# Shaping a minibinder for a STAS/SEC14 domain

The starting design is a 64-residue minibinder whose three helices lie against a mostly helical face of a STAS/SEC14 domain-containing protein from Methylomonas.

Target: MGYGLKWERIGVVKKFTEKVNDTEFMAATEDVQNNPNFGSILFVINDFSEVNDFEVTPPIIKAYFASVADAYRVNDKVKIAFITQDRELEAQINTFVHSSPLPYRSRVFKSVSEARNWCKGPKFKSP

Starting binder: MSPSERRFRRARRRLREIFAALAAGDYDIDADEIYRFLRRLRDFLRANPGPGTFREALEAPDAP

Predicted structure:
Amino acid sequence: MGYGLKWERIGVVKKFTEKVNDTEFMAATEDVQNNPNFGSILFVINDFSEVNDFEVTPPIIKAYFASVADAYRVNDKVKIAFITQDRELEAQINTFVHSSPLPYRSRVFKSVSEARNWCKGPKFKSP
Amino acid sequence: MSPSERRFRRARRRLREIFAALAAGDYDIDADEIYRFLRRLRDFLRANPGPGTFREALEAPDAP
């Protein structure tokens, strides 16, 4: 049970282990958004790769999206990634992402490395 | 007790009730209401940067 925050040069990884409930998910979210460094990052990664019991409820997922939409006023450059190899959890995350008009781009990946590559953004979109 | 601390304690109490209801399978809860109480807790912690994370504040025992 629990989560850790790993602050990187331009982002933060919220790494969860074992069980994630409503309290842990929202606490991790609020701790990131309250950190003085939040205004300067480009990505937030929710790493569920070592989670075997995901118990975050639909009302809390909706409240999370409201919190993230409010965070947009502080930092409008963040991309949000979710990491899981669990097909059921991936489908659940995709359902919530498609049902909510988030200002941040969000996507599910199988690894943190893929998520970081996605967060690089368009380097050569024009010349 | 200050008005700001009273609002904090009310928000914390409501969130605990909400989380307990969700754990019991009662999802008839307005997500906007959940977010409003989360924001009140967050705002109090930002204004009162004493010892504690959001989780610690949410889980601290109440006085009777």
């Amino acid at each position: 049970m629990g989560y850790g925050l790993k602050w990187e040069r331009i982002g933060v990884v919220k790494k969860f282990t074992e069980k994630v409930n409503d309290t842990e998910f929202m606490a991790a979210t609020e701790d990131v958004q309250n950190n003085p460094n939040f205004g300067s990052i480009l990505f937030v990664i929710n790493d569920f790769s070592e989670v075997n019991d995901f118990e975050v409820t639909p009302p809390i997922i909706k409240a999370y999206f409201a919190s993230v939409a409010d965070a947009y006023r502080v930092n409008d450059k963040v991309k949000i990634a979710f990491i899981t190899q669990d097909r059921e959890l991936e489908a659940q995350i995709n359902t919530f992402v498609h049902s909510s008009p988030l200002p941040y781009r969000s996507r599910v990946f199988k690894s943190v490395s893929e998520a970081r590559n996605w967060c690089k953004g368009p380097k050569f979109k024009s010349p | 007790m200050s008005p700001s601390e009273r609002r904090f304690r009310r928000a914390r109490r409501r969130l605990r009730e909400i989380f307990a209801a969700l754990a019991a399978g009662d999802y008839d809860i307005d997500a906007d209401e959940i977010y409003r109480f989360l924001r009140r807790l967050r705002d109090f912690l930002r204004a009162n940067p004493g010892p504690g994370t959001f989780r610690e504040a949410l889980e601290a025992p109440d006085a009777p």

Target residues are labelled as such; all others belong to the binder. Phe19, Leu22, Tyr27 and Ile34 cover the target's stretch from Thr57 to Ile60. Tyr35 and Arg42 engage target Asp70, while Phe54 and Arg55 rest near target Ala27. However plausible, all structures and binding effects here are computed, not measured.

Each candidate is made from, and compared with, the best design so far.

## The first loop and the charged flank

What does p.Tyr27Asp/p.Arg55Leu do?

Result: Predicted affinity decreases sharply, and no reliable pose emerges. Tyr27 had covered target Thr57, Pro58 and Pro59, and Arg55 target Tyr3 and Ala27. Aspartate probably suits prolines poorly, but either replacement could be responsible.

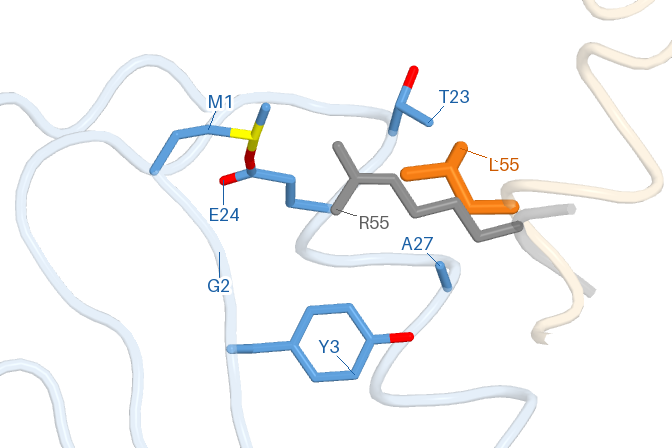
p.Arg55Leu, laid onto the earlier pose near target Tyr3, Glu24 and Ala27, with the old side chain gray, the new orange and target residues blue. The close-ups each come from a single predicted structure, whose polar contacts are dashed; the text goes by what most predictions agree on, which may be fewer bonds.

How does p.Ile29Tyr/p.Leu45Arg fare?

Result: It ranks better, and both replacements are kept. Leu45 had no steady partner, whereas Arg45 forms a salt bridge with target Asp31. Position 29 only grazes target Pro59 either way, so the charge pair is the likelier, though unproven, cause.

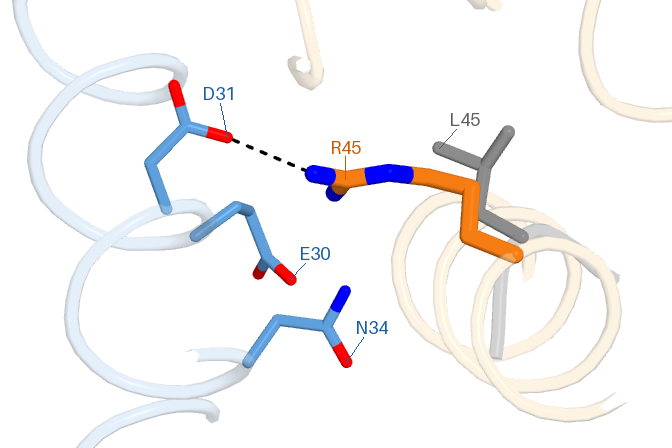
p.Leu45Arg beside target Glu30, Asp31 and Asn34.

What follows from p.Tyr27Pro/p.Arg45Leu?

Result: The candidate is predicted to bind far more weakly and cannot be placed with confidence. Leucine cannot pair with target Asp31, and proline removes the aromatic ring from the target's prolines while restricting the loop.

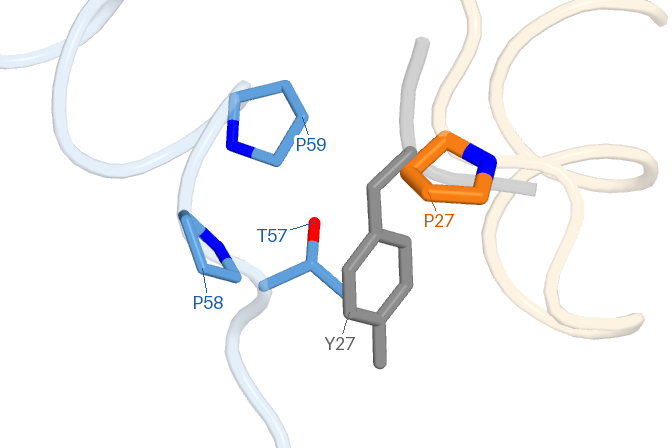
p.Tyr27Pro beside target Thr57, Pro58 and Pro59.

And p.Arg55Ala/p.Glu59Asp?

Result: It ranks far worse, with an uncertain pose. In the best design so far, Arg55 forms a salt bridge with target Glu24, which alanine cannot supply. Glu59 had no steady contact, although aspartate might destabilize its helix.

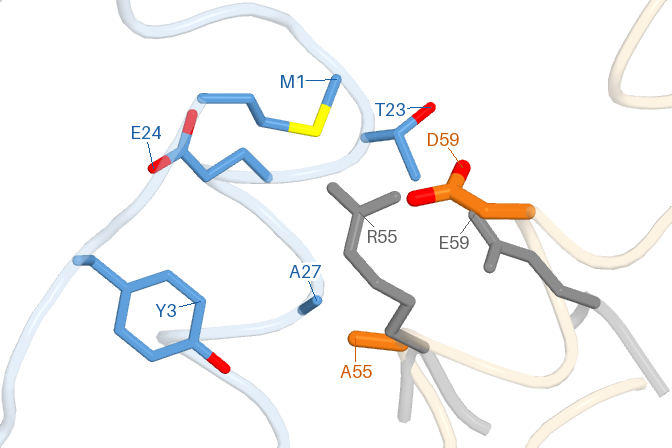
p.Arg55Ala/p.Glu59Asp with target Tyr3, Glu24 and Ala27.

## The central helix and outlying positions

What is the effect of p.Arg10Glu/p.Leu38Ile?

Result: Predicted affinity increases, and both are carried forward. Ile38 keeps leucine's contact with target Met26 and adds target Glu30, although Ile34 leaves target Pro59 and Arg42 loses its bridge to target Asp70. Isoleucine's branching may fit better; position 10, without steady contacts before or after, could contribute through overall charge.

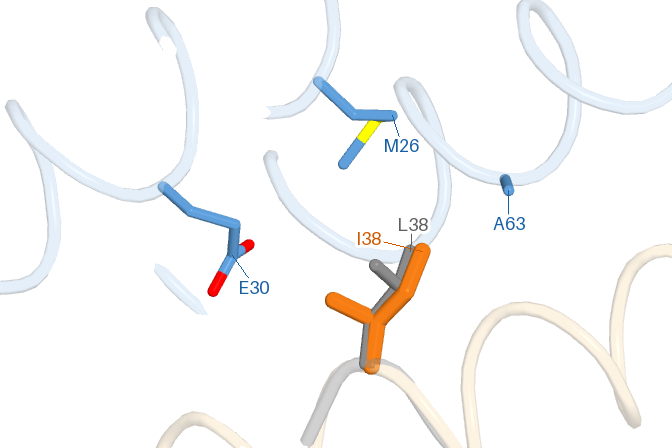
p.Leu38Ile among target Met26, Glu30 and Ala63.

What happens with p.Pro51Ala?

Result: The binder is predicted to bind more tightly, so Ala51 stays. Neither residue at this loop position steadily touches the target, and contacts do not explain the gain.

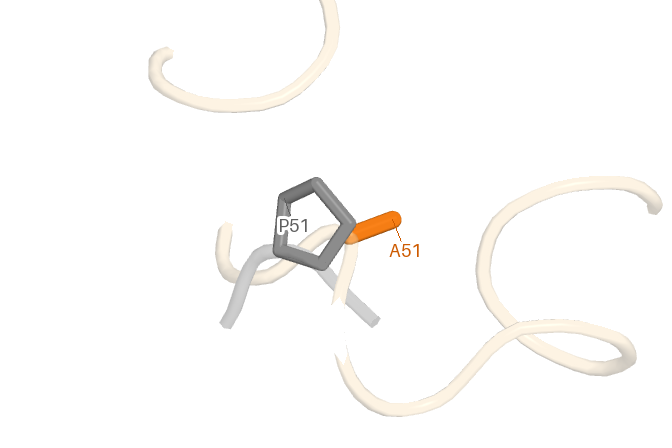
p.Pro51Ala, with no target residue near enough to draw.

## The aromatic contacts and their neighbours

How does p.Phe19Glu compare?

Result: It ranks far worse. Phe19, in the first helix, lay against target Asp22 and Ile60; glutamate instead hydrogen-bonds to target Thr23. The pose shifts, and Leu22 leaves target Pro59 and Ile60. New polar contacts apparently cannot replace this nonpolar packing.

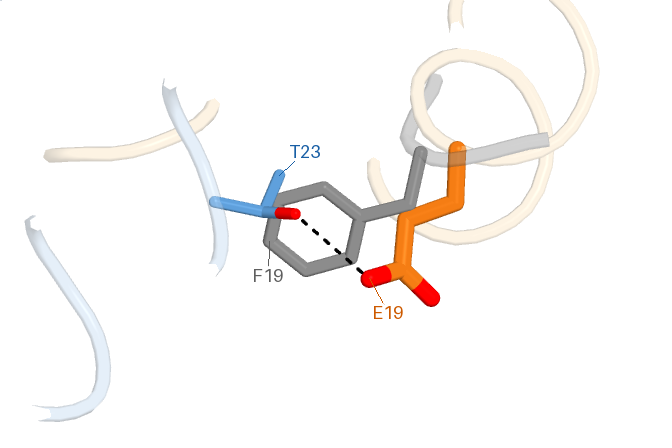
p.Phe19Glu near target Thr23, with the old binder laid onto the new pose.

What about p.Leu22Ile/p.Tyr29Phe?

Result: Predicted affinity decreases. Position 22 trades target Pro59 and Ile60 for target Thr57, and position 29 loses its faint touch on target Pro59. Reduced hydrophobic cover may matter, as may the loss of a bridge between Arg39 and target Asp70.

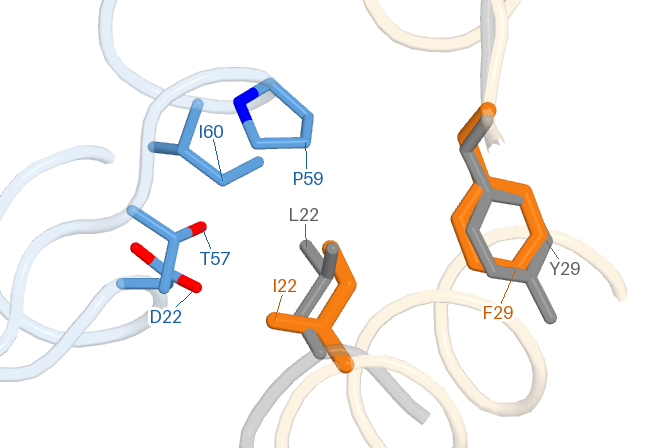
p.Leu22Ile/p.Tyr29Phe near target Thr57, Pro59 and Ile60.

Where does p.Phe54Trp rank?

Result: It ranks worse. Both rings lie against target Ala27 and Glu30, and the backbone hydrogen bond to target Asp31 survives, leaving the decline unexplained by contacts.

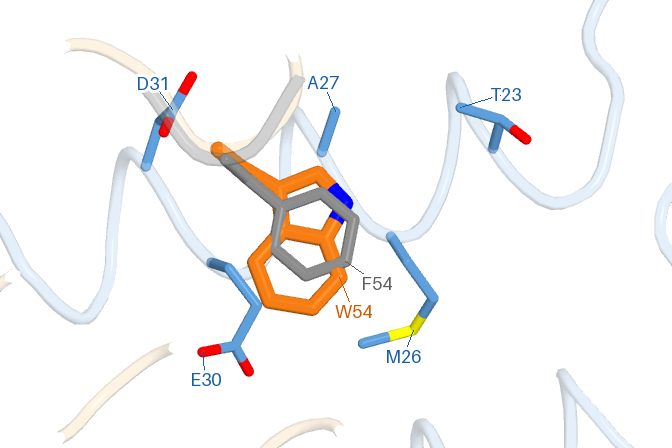
p.Phe54Trp beside target Ala27, Glu30 and Asp31.

What does p.Phe19Asn/p.Arg42Phe do?

Result: Predicted affinity decreases steeply, with no dependable pose. Arg42 was by now bridging target Glu30 and Asp70 again, which phenylalanine cannot do. Asparagine also removes the ring covering target Ile60, so both may hurt.

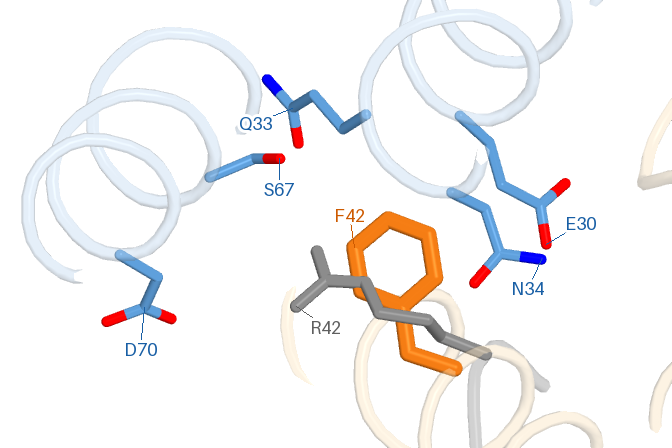
p.Arg42Phe among target Glu30, Ser67 and Asp70.

How does p.Phe19Tyr/p.Arg55Tyr fare?

Result: It is predicted to bind more weakly. Tyr19 retains phenylalanine's partners and adds target Thr23. Tyr55 touches target Met1 and Thr23 but forfeits the bridge to target Glu24, and Arg39 parts from target Asp70. Lost charge pairing is a plausible cause.

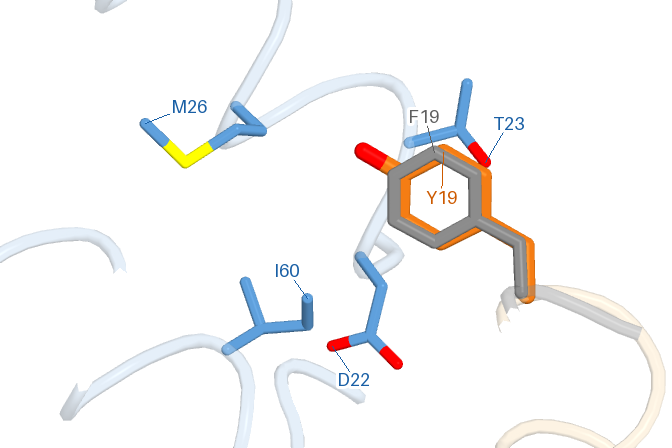
p.Phe19Tyr near target Asp22, Thr23 and Ile60.

And p.Phe19Lys/p.Tyr35Phe?

Result: This candidate ranks far worse, and its placement is unreliable. Lysine brings charge to a position that met nonpolar target Ile60, while Phe35 lacks the hydroxyl for bonding to target Asp70. Their effects cannot be separated.

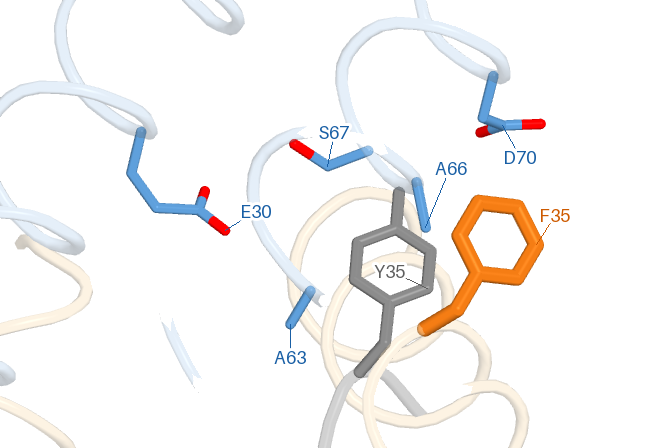
p.Tyr35Phe beside target Ala66, Ser67 and Asp70.

What comes of p.Phe54Pro/p.Arg55Tyr?

Result: Predicted affinity decreases greatly. Pro54 merely brushes target Glu30, losing the ring's packing and the backbone bond to target Asp31; it may also distort the third helix. Tyr55 spreads over target Thr23, Met26, Ala27 and Glu30, but the bridge to target Glu24 is gone.

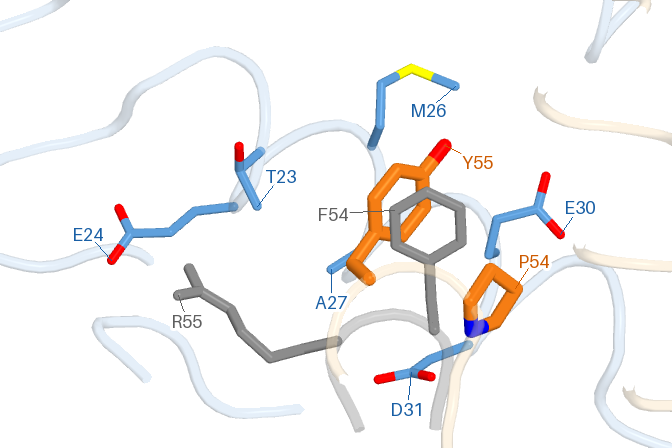
p.Phe54Pro/p.Arg55Tyr along target Glu24, Ala27, Glu30 and Asp31.

What happens with p.Ala23Arg/p.Tyr35Val?

Result: It ranks worse. Position 23 has no steady partner either way. Short Val35 touches target Ala63, whereas tyrosine reached target Ala66, Ser67 and Asp70. Arg45 and Phe54 also let go of target Asp31, suggesting a wider disturbance.

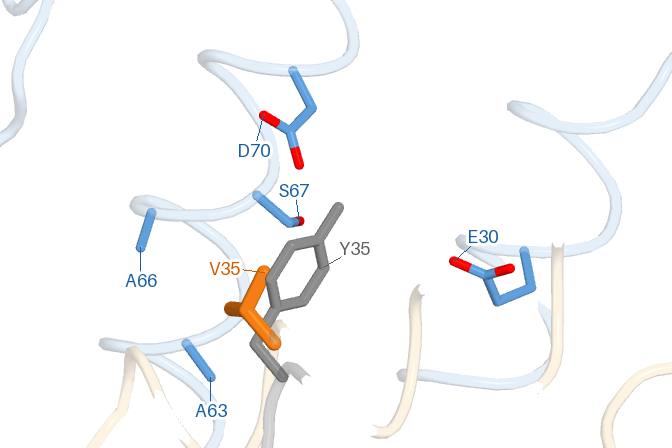
p.Tyr35Val near target Ala63, Ala66 and Asp70.

## Along the target from Thr57 to Asp70

What is the effect of p.Tyr27Thr/p.Tyr35His?

Result: The binder is predicted to bind more tightly, and both are kept. Thr27 holds target Thr57 and Pro59 while releasing target Pro58. His35 keeps target Ala66 and the hydrogen bond to target Asp70. Leu22, Ile34 and Arg42 gain packing, so the smaller side chains may let their neighbours settle closer.

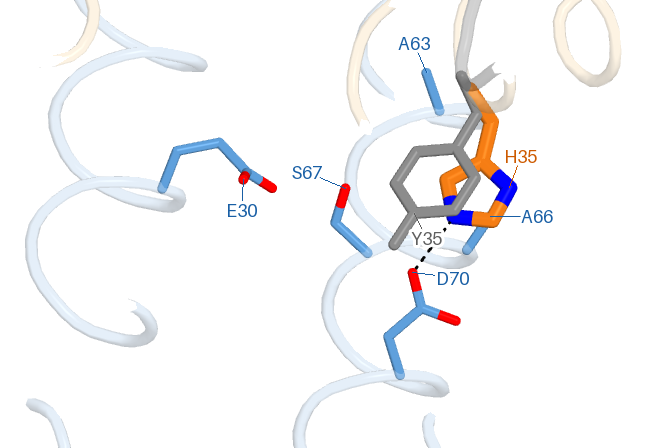
p.Tyr35His beside target Ala66, Ser67 and Asp70.

How does p.Leu22Phe/p.Tyr29Phe compare?

Result: Predicted affinity decreases. Phe22 keeps target Ile60 and exchanges target Thr57 for target Asp22 and Pro59, while Ile34 loses that proline, perhaps through crowding. Phe29 skims it just as tyrosine did, but could share the blame.

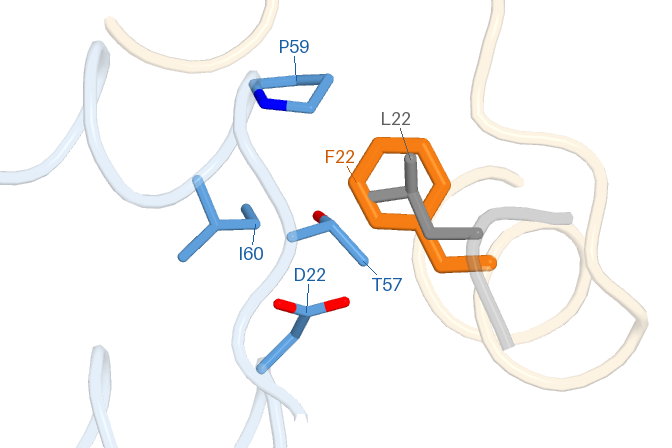
p.Leu22Phe among target Asp22, Thr57, Pro59 and Ile60.

What does p.Thr27Phe/p.Ala31Met do?

Result: It ranks far worse. Phe27 regains target Pro58, Met31 meets target Lys62 as alanine did, and Leu22 loses target Thr57. Added bulk may interfere, but these contacts hardly explain so large a drop.

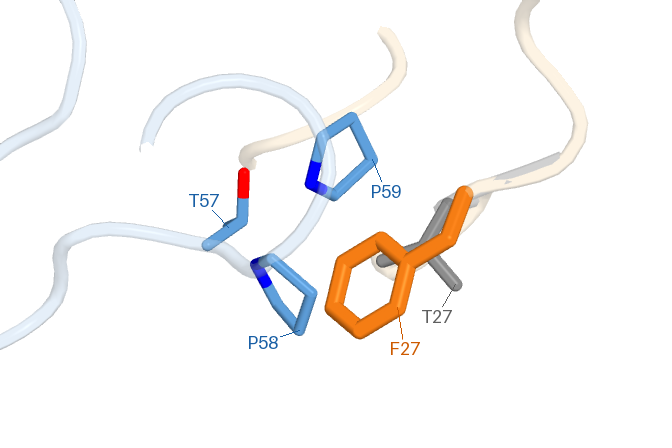
p.Thr27Phe beside target Thr57, Pro58 and Pro59.

## The whole interface

The best design overall carries p.Arg10Glu/p.Tyr27Thr/p.Ile29Tyr/p.Tyr35His/p.Leu38Ile/p.Leu45Arg/p.Pro51Ala. It ranks far better than the start, and its interface is predicted with confidence.

Final binder: MSPSERRFREARRRLREIFAALAAGDTDYDADEIHRFIRRLRDFRRANPGAGTFREALEAPDAP

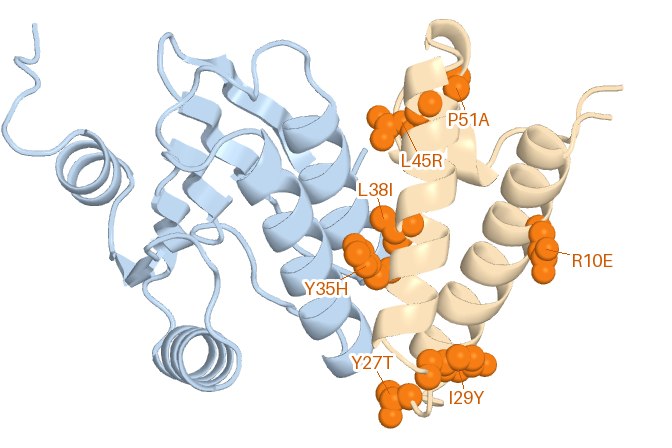
The final complex, with the target pale blue, the binder pale orange and side chains that differ from the start as orange spheres.

The predictions favor nonpolar cover around target Pro59 and Ile60 from Phe19, Leu22 and Ile34, with compact Thr27 and Ala31 alongside. Ile38 and Phe54 pack against target Met26 and Glu30. Arginines suit the acidic surface: Arg42 for target Glu30 and Asp70, Arg45 for target Asp31, and Arg55 for target Glu24. Position 35 appears to want a side chain, such as histidine, that hydrogen-bonds to target Asp70, and position 51 does better with alanine than proline.

They disfavor glutamate at 19 and tryptophan at 54. Paired replacements also caution, less conclusively, against other polar residues at 19, proline at 27 or 54, extra bulk at 22 or 31, and removing the salt-bridging arginines.